# Designing a minibinder against a HicA family toxin

The target is a bacterial HicA family toxin from a type II toxin-antitoxin system.

Target sequence: MNQKTYNDVISGKSDNNINFSDFCNLIVDLGFSFKGQKGSHKSYYHNGINERMTVQNANSKAKGYQVRQLRNIINKHSL

Starting binder: MSLLEEAKKIYKDIAQKTLDFFEDYKENGEDTERLKKEAEDLLDDLESSDERIYKILEKLTDKKEEKEVEKFMWQVNNYMSQVLDIERKLN

Backbone model:
Amino acid sequence: MNQKTYNDVISGKSDNNINFSDFCNLIVDLGFSFKGQKGSHKSYYHNGINERMTVQNANSKAKGYQVRQLRNIINKHSL
Amino acid sequence: MSLLEEAKKIYKDIAQKTLDFFEDYKENGEDTERLKKEAEDLLDDLESSDERIYKILEKLTDKKEEKEVEKFMWQVNNYMSQVLDIERKLN
């Protein structure tokens, strides 16, 4: 797991500056499985906690509101 | 209409379409060709709604309104994931 990316997500100080590829890798490292893609939207599902992430590349960055969504899921489930 | 009210209307419309599709799938899941086409069309509508609400989110300056609209975006994205799962099952 990329510990820097995890810490950046948890801190809330980097929400608009998370690399998209690193963000997607973190989603998988946290137990989400890739489920498919519609256009530019990548869909992930975490079967163990019944949570979903649908994410879109924004100029090589994750969108800030999606970073906040993942942080909410991490905090809710103590991931 | 305020930006928040516009975002709410877009969200309510796409949420209703999605919930109607879920009920149709539950009741008529054997009608795979029709439902596959409907899922594809709904995914296009979900993508369009996602883009429209995101544009509104970018314009908002009030933090409470931003948080409310972000939750609409989260739910729209969750709907896309669920409809995509159903579409793949219909193949």
């Amino acid at each position: 797991m990329n510990q820097k990316t995890y810490n950046d997500v948890i801190s809330g100080k980097s929400d608009n500056n998370i690399n998209f590829s690193d963000f997607c890798n973190l989603i998988v490292d946290l137990g989400f499985s890739f489920k498919g893609q519609k256009g530019s939207h990548k869909s992930y599902y975490h079967n163990g906690i019944n949570e979903r992430m649908t994410v879109q590349n924004a100029n090589s960055k994750a969108k800030g509101y999606q970073v906040r969504q993942l942080r909410n899921i991490i905090n809710k489930h103590s991931l | 209409m305020s930006l928040l009210e516009e975002a709410k209307k877009i969200y309510k419309d796409i949420a209703q379409k999605t919930l109607d599709f879920f009920e149709d799938y539950k009741e008529n899941g054997e009608d795979t060709e029709r439902l596959k086409k409907e899922a594809e069309d709904l995914l296009d509508d979900l993508e369009s709604s996602d883009e429209r609400i995101y544009k509104i989110l970018e314009k908002l300056t009030d933090k409470k309104e931003e948080k409310e609209v972000e939750k609409f975006m989260w739910q729209v994205n969750n709907y896309m994931s669920q409809v995509l799962d159903i579409e793949r099952k219909l193949n």

All structures and outcomes here are computational predictions, not measurements.

## Trial 1

What is the call on Asp13Asn + Tyr54Phe: keep, cut or indifferent? Cut; predicted binding worsens greatly, so the starting binder remains the template, the best design so far. Binder Tyr54, in helix 2, lies against target Lys63 and Tyr65, while Asp13, in helix 1, makes no lasting contact. The variant cannot be placed reliably, so the lost tyrosine hydroxyl is only a suspect.

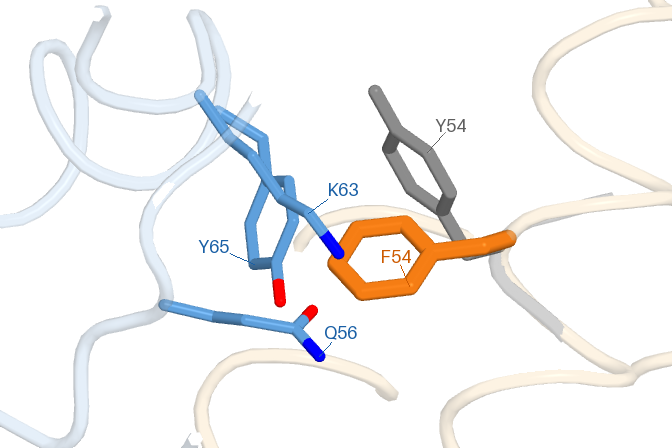
Tyr54Phe overlaid on the template's pose, with the old side chain gray, the new one orange and target Gln56, Lys63 and Tyr65 blue. The close-ups each come from a single predicted structure, whose polar contacts are dashed; only those that persist from model to model count as bonds in the text.

## Trial 2

How would Leu43Ser + Glu70Asn change engagement with the target? Modelled engagement weakens sharply, and the template stays. Binder Leu43 rests on target Lys38, and Glu70, in helix 3, touches target Tyr65 and forms a salt bridge with Arg68. The replacements remove a hydrophobic surface and a negative charge; either could explain why no dependable pose emerges.

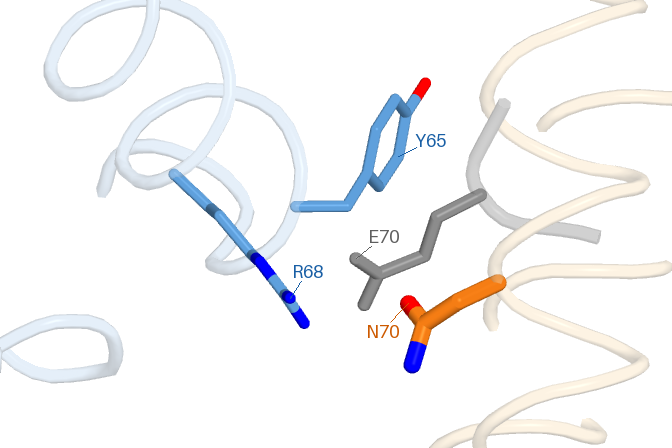
Glu70Asn beside target Tyr65 and Arg68.

## Trial 3

Is predicted binding preserved with Leu57Phe + Met73Ile? No, it is much reduced, and both are dropped. Binder Leu57 and Met73 press on target Tyr65 from helices 2 and 3. A bulkier ring or a branch near the backbone might crowd that tyrosine, but the variant's position is too uncertain to tell.

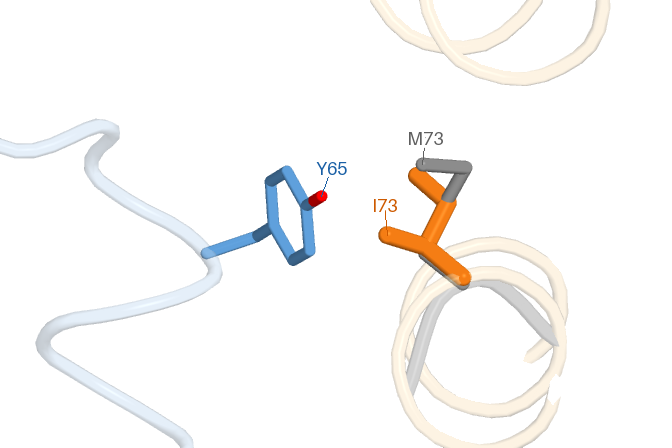
Met73Ile overlaid on the template's pose, near target Tyr65.

## Trial 4

Will the target be bound less tightly after Asn77Gly? No, more tightly according to the prediction, and Gly77 enters the template. Binder Asn77, in helix 3, touches target Thr54 and hydrogen-bonds to Tyr65. Glycine gives up both contacts but keeps the backbone hydrogen bond to Thr54. Lost contacts do not explain a gain; perhaps removing the side chain lets the helix sit more comfortably against the target's strand.

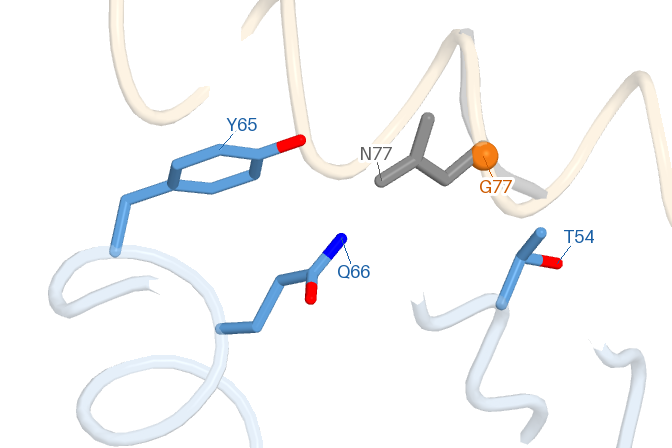
Asn77Gly with target Thr54, Tyr65 and Gln66.

## Trial 5

Does Trp74Leu + Leu84Ile gain or lose affinity relative to the template? It loses a great deal of predicted affinity and is discarded. Binder Trp74 spreads across target Tyr65, Arg68, Gln69 and Asn72 and hydrogen-bonds to the Tyr65 backbone. Farther along helix 3, Leu84 covers target Gly36 and Gln37. Leucine has neither tryptophan's broad ring nor its side-chain hydrogen-bond donor, but with two replacements and no trustworthy pose, the cause stays open.

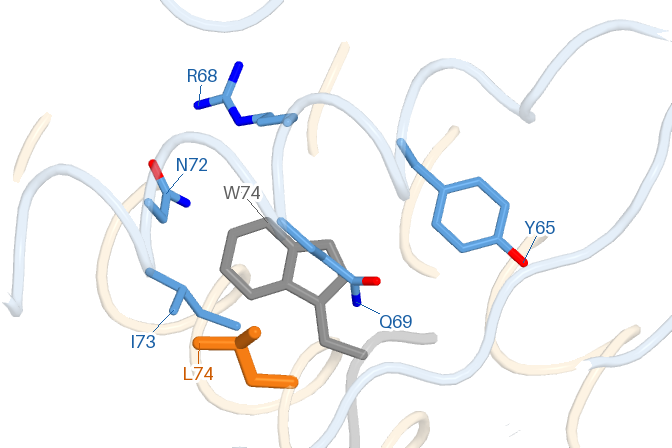
Trp74Leu among target Tyr65, Arg68, Gln69, Asn72 and Ile73.

## Trial 6

Keep, cut or indifferent on Glu51Asp + Asp85Met? Indifferent; predicted binding is flat, and the template stands. Binder position 51 makes no steady contact with either side chain. At 85, in helix 3, a salt bridge to target Arg52 gives way to methionine packing against target Lys35 and Tyr45, apparently an even trade.

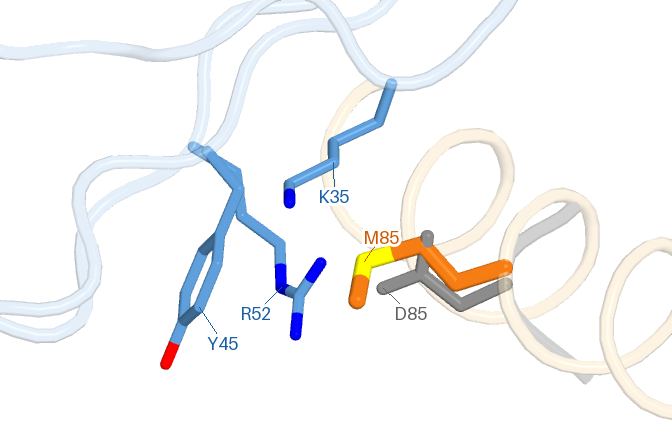
Asp85Met with target Lys35, Tyr45 and Arg52.

## Trial 7

What would Glu40Gln + Glu70Asp do to engagement? It weakens greatly in the model, so neither is kept. Binder Glu40 only grazes target Lys38, whereas Glu70 pairs with target Arg68. Aspartate keeps the charge but is one carbon shorter, so reach may matter. That remains a guess, since Gln40 also removes a charge and the pose is unresolved.

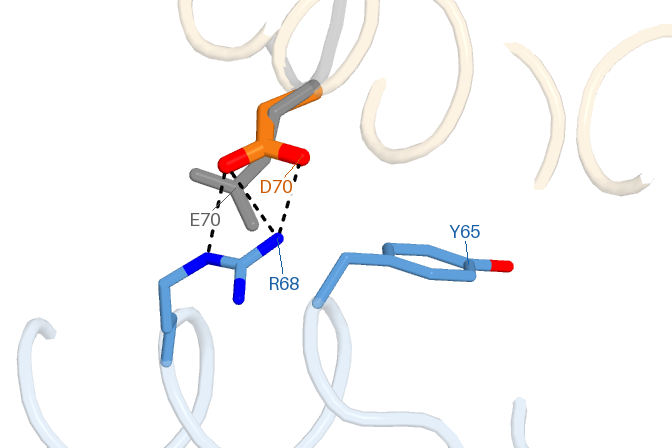
Glu70Asp near target Tyr65 and Arg68.

## Trial 8

Does predicted binding survive Tyr54Glu intact? No, it is reduced, and Tyr54 stays. The binder's new glutamate forms a salt bridge with target Lys63 but loses the tyrosine's contact with target Tyr65. An exposed charge pair seems a poor substitute for a ring that touches both residues.

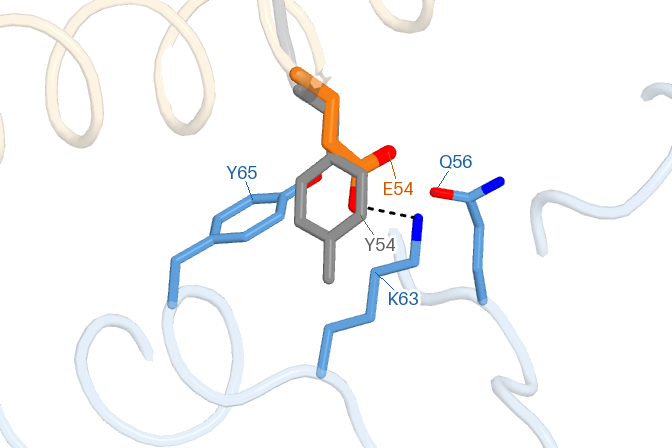
Tyr54Glu with target Gln56, Lys63 and Tyr65.

## Trial 9

Is the target held less tightly after Asp85Gln? No, about equally tightly in the prediction, and the template is unchanged. The binder's salt bridge to target Arg52 becomes a hydrogen bond to the same residue. Together with Trial 6, this suggests that position 85 does not need a negative charge.

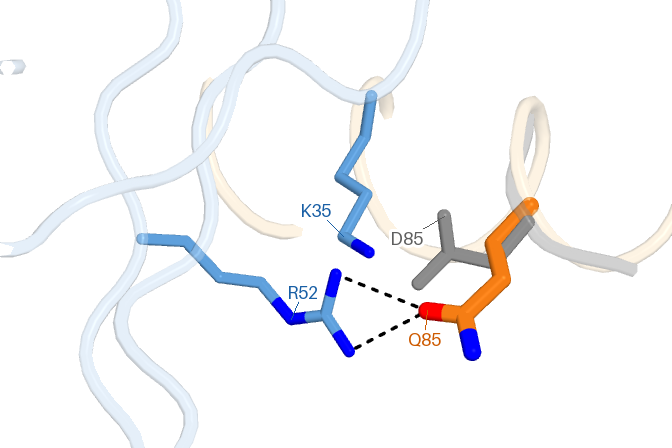
Asp85Gln beside target Lys35 and Arg52.

## Trial 10

Is affinity gained or lost with Ser81Val + Asp85Met? Predicted affinity is gained, and both join Gly77 in the template. Binder Ser81 hydrogen-bonds to target Ser43 and Arg52; valine packs against them instead. Met85 again meets target Lys35 and Tyr45. Elsewhere, binder Leu84 gains contact with Lys35, and Glu47 loses a hydrogen bond to target His41.

Helix 3 now presents a more hydrophobic face to the target's strands, which plausibly helps. Met85 brought no gain in Trial 6, which hints at Val81 or the combination, but valine is never tried alone.

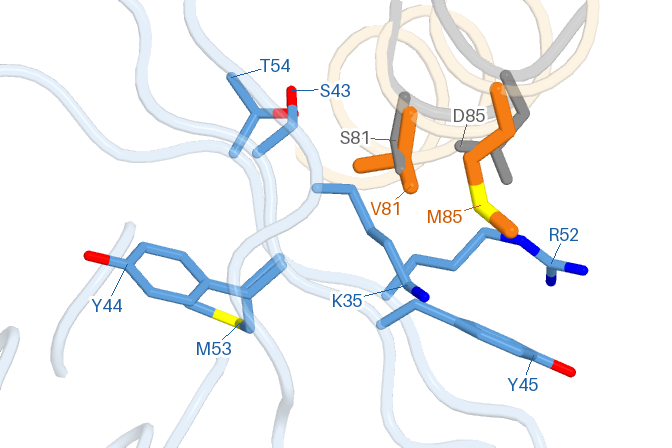
Ser81Val + Asp85Met against target Lys35, Ser43, Tyr44, Tyr45, Arg52, Met53 and Thr54.

## Trial 11

Should Tyr54Glu + Trp74Ala be kept, cut or met with indifference? Cut; predicted binding worsens. Binder Glu54 bridges to target Lys63 and this time also touches Tyr65. Ala74 retains only target Gln69 from tryptophan's broad footprint, and binder Asp50 trades packing on target His41 for a hydrogen bond to Tyr65. Glu54 was already unfavorable alone, so alanine's share is unclear. A pose survives here, so lost bulk at 74 cannot by itself explain Trial 5.

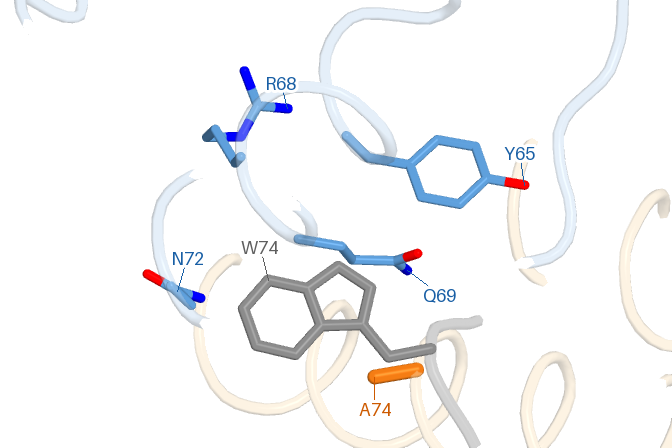
Trp74Ala with target Tyr65, Arg68, Gln69 and Asn72.

## Trial 12

How does Asn78Ser alter engagement? Modelled engagement is essentially unchanged, so Asn78 remains. This binder residue only brushes target Arg52 and Gln69, while serine settles against Arg52. At target His41, binder Glu47 regains its hydrogen bond and Asp50 loses its packing. These small shifts seem to balance.

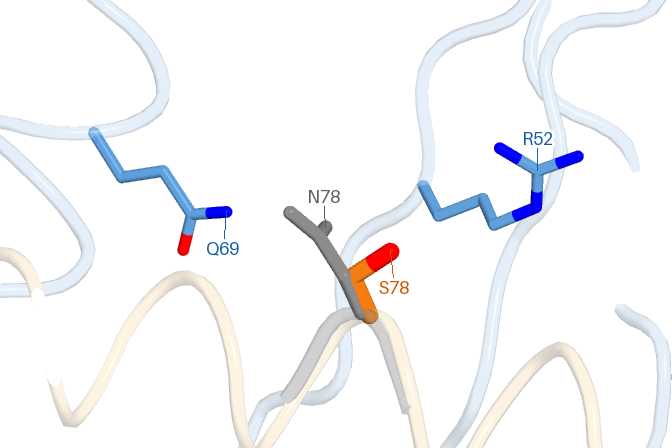
Asn78Ser near target Arg52 and Gln69.

## Trial 13

Is predicted binding maintained with Glu47Met + Leu84Ile? Yes, essentially, and the template is retained. In binder helix 2, Met47 keeps glutamate's contact with target His41 and also reaches Lys38. Ile84 keeps target Gly36 but lets go of Lys35, which binder Arg88 now touches. Binder Val81 picks up target Tyr44, while Asp50 stops packing on His41. Contacts appear to be redistributed without net benefit.

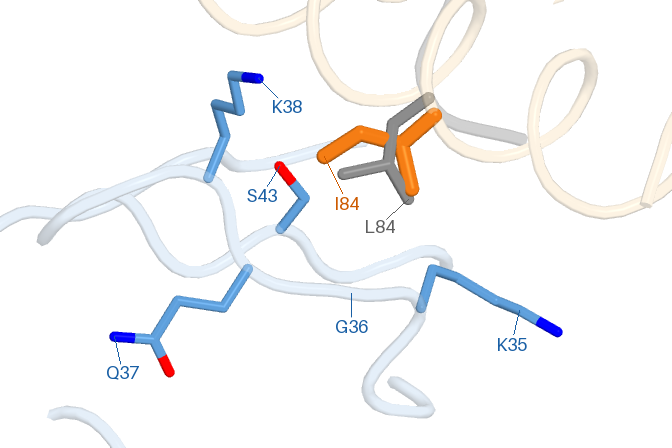
Leu84Ile with target Lys35, Gly36, Gln37, Lys38 and Ser43.

## Trial 14

Will Leu84Ile alone loosen the hold on the target? No, the predicted hold is about as tight, and Leu84 stays. Again binder Ile84 keeps target Gly36 while Arg88 takes over the contact with Lys35. This tolerance points toward Trp74Leu as the problem in Trial 5, although that trial used an earlier template.

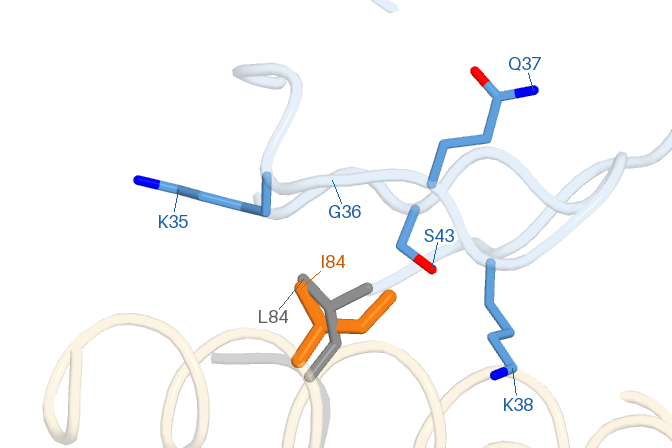
Leu84Ile on its own, beside target Lys35, Gly36, Gln37, Lys38 and Ser43.

## Trial 15

Compared with the template, does Glu70Arg gain or lose affinity? Predicted affinity falls steeply, so Glu70 stays. The binder's salt-bridge partner for target Arg68 becomes a positive charge, and no credible pose remains. Repulsion is a likely contributor. Asparagine and aspartate also fared badly here, though alongside other replacements, suggesting that both glutamate's charge and its length suit the site.

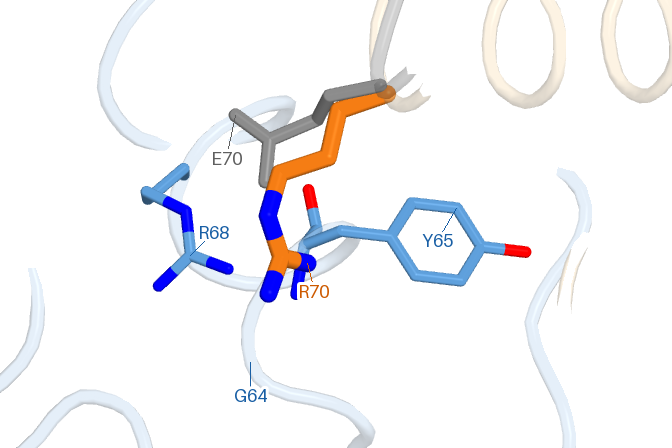
Glu70Arg overlaid on the template's pose, with target Gly64, Tyr65 and Arg68.

## Trial 16

What is the verdict on Asp44Ser + Met73Leu: keep, cut or indifferent? Indifferent; predicted binding is level, and neither is adopted. Binder Ser44 gives up the salt bridge to target Lys38 and scarcely reaches it, while Leu73 still rests on target Tyr65. Binder Glu47 and Asp50 gain hydrogen bonds to target His41 and Tyr65 respectively, perhaps compensating, although packing of Asp50 on His41 and Leu84 on Lys35 is lost.

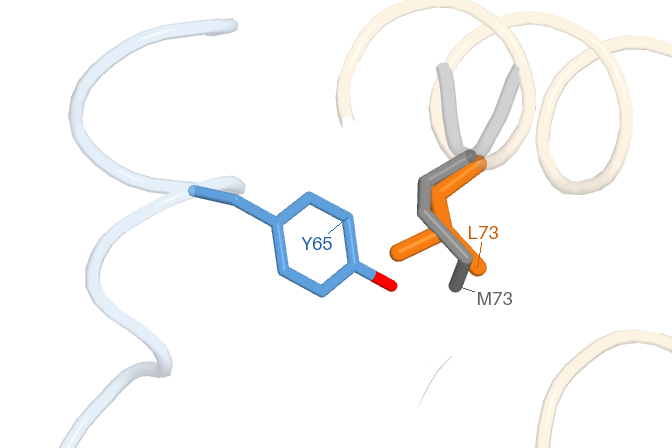
Met73Leu next to target Tyr65.

## The best design

The best design is the Trial 10 template, carrying Asn77Gly + Ser81Val + Asp85Met. Its modelled interface is confident, and it is predicted to bind far better than the starting binder.

Final binder: MSLLEEAKKIYKDIAQKTLDFFEDYKENGEDTERLKKEAEDLLDDLESSDERIYKILEKLTDKKEEKEVEKFMWQVGNYMVQVLMIERKLN

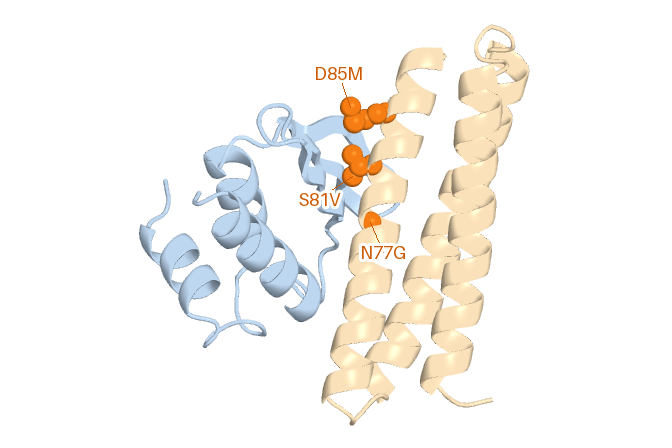
The whole final complex, with the target pale blue, the binder pale orange and the side chains that differ from the start as orange spheres.

## What this target wants

Around target Tyr65, the predictions favor keeping the binder's original side chains: Tyr54 against Lys63 and Tyr65, Glu70 paired with Arg68, and Trp74 across the target's helix. Hydrophobic residues at binder 57 and 73 complete this patch, with leucine appearing acceptable at 73.

Along the target's strands, they favor glycine at binder 77, whose backbone bonds to Thr54, and the hydrophobic pair Val81 and Met85 facing Ser43, Arg52, Lys35 and Tyr45. Position 84 takes leucine or isoleucine. Positions 44, 47, 51 and 78 tolerate the replacements tried, and the salt bridges from 44 and 85 appear dispensable.

The predictions argue most directly against arginine at 70 and glutamate at 54. Shortening Glu70, replacing Trp74, and introducing Ser43, Phe54, Phe57 or Ile73 into the binder also look risky, though that evidence comes only from paired replacements.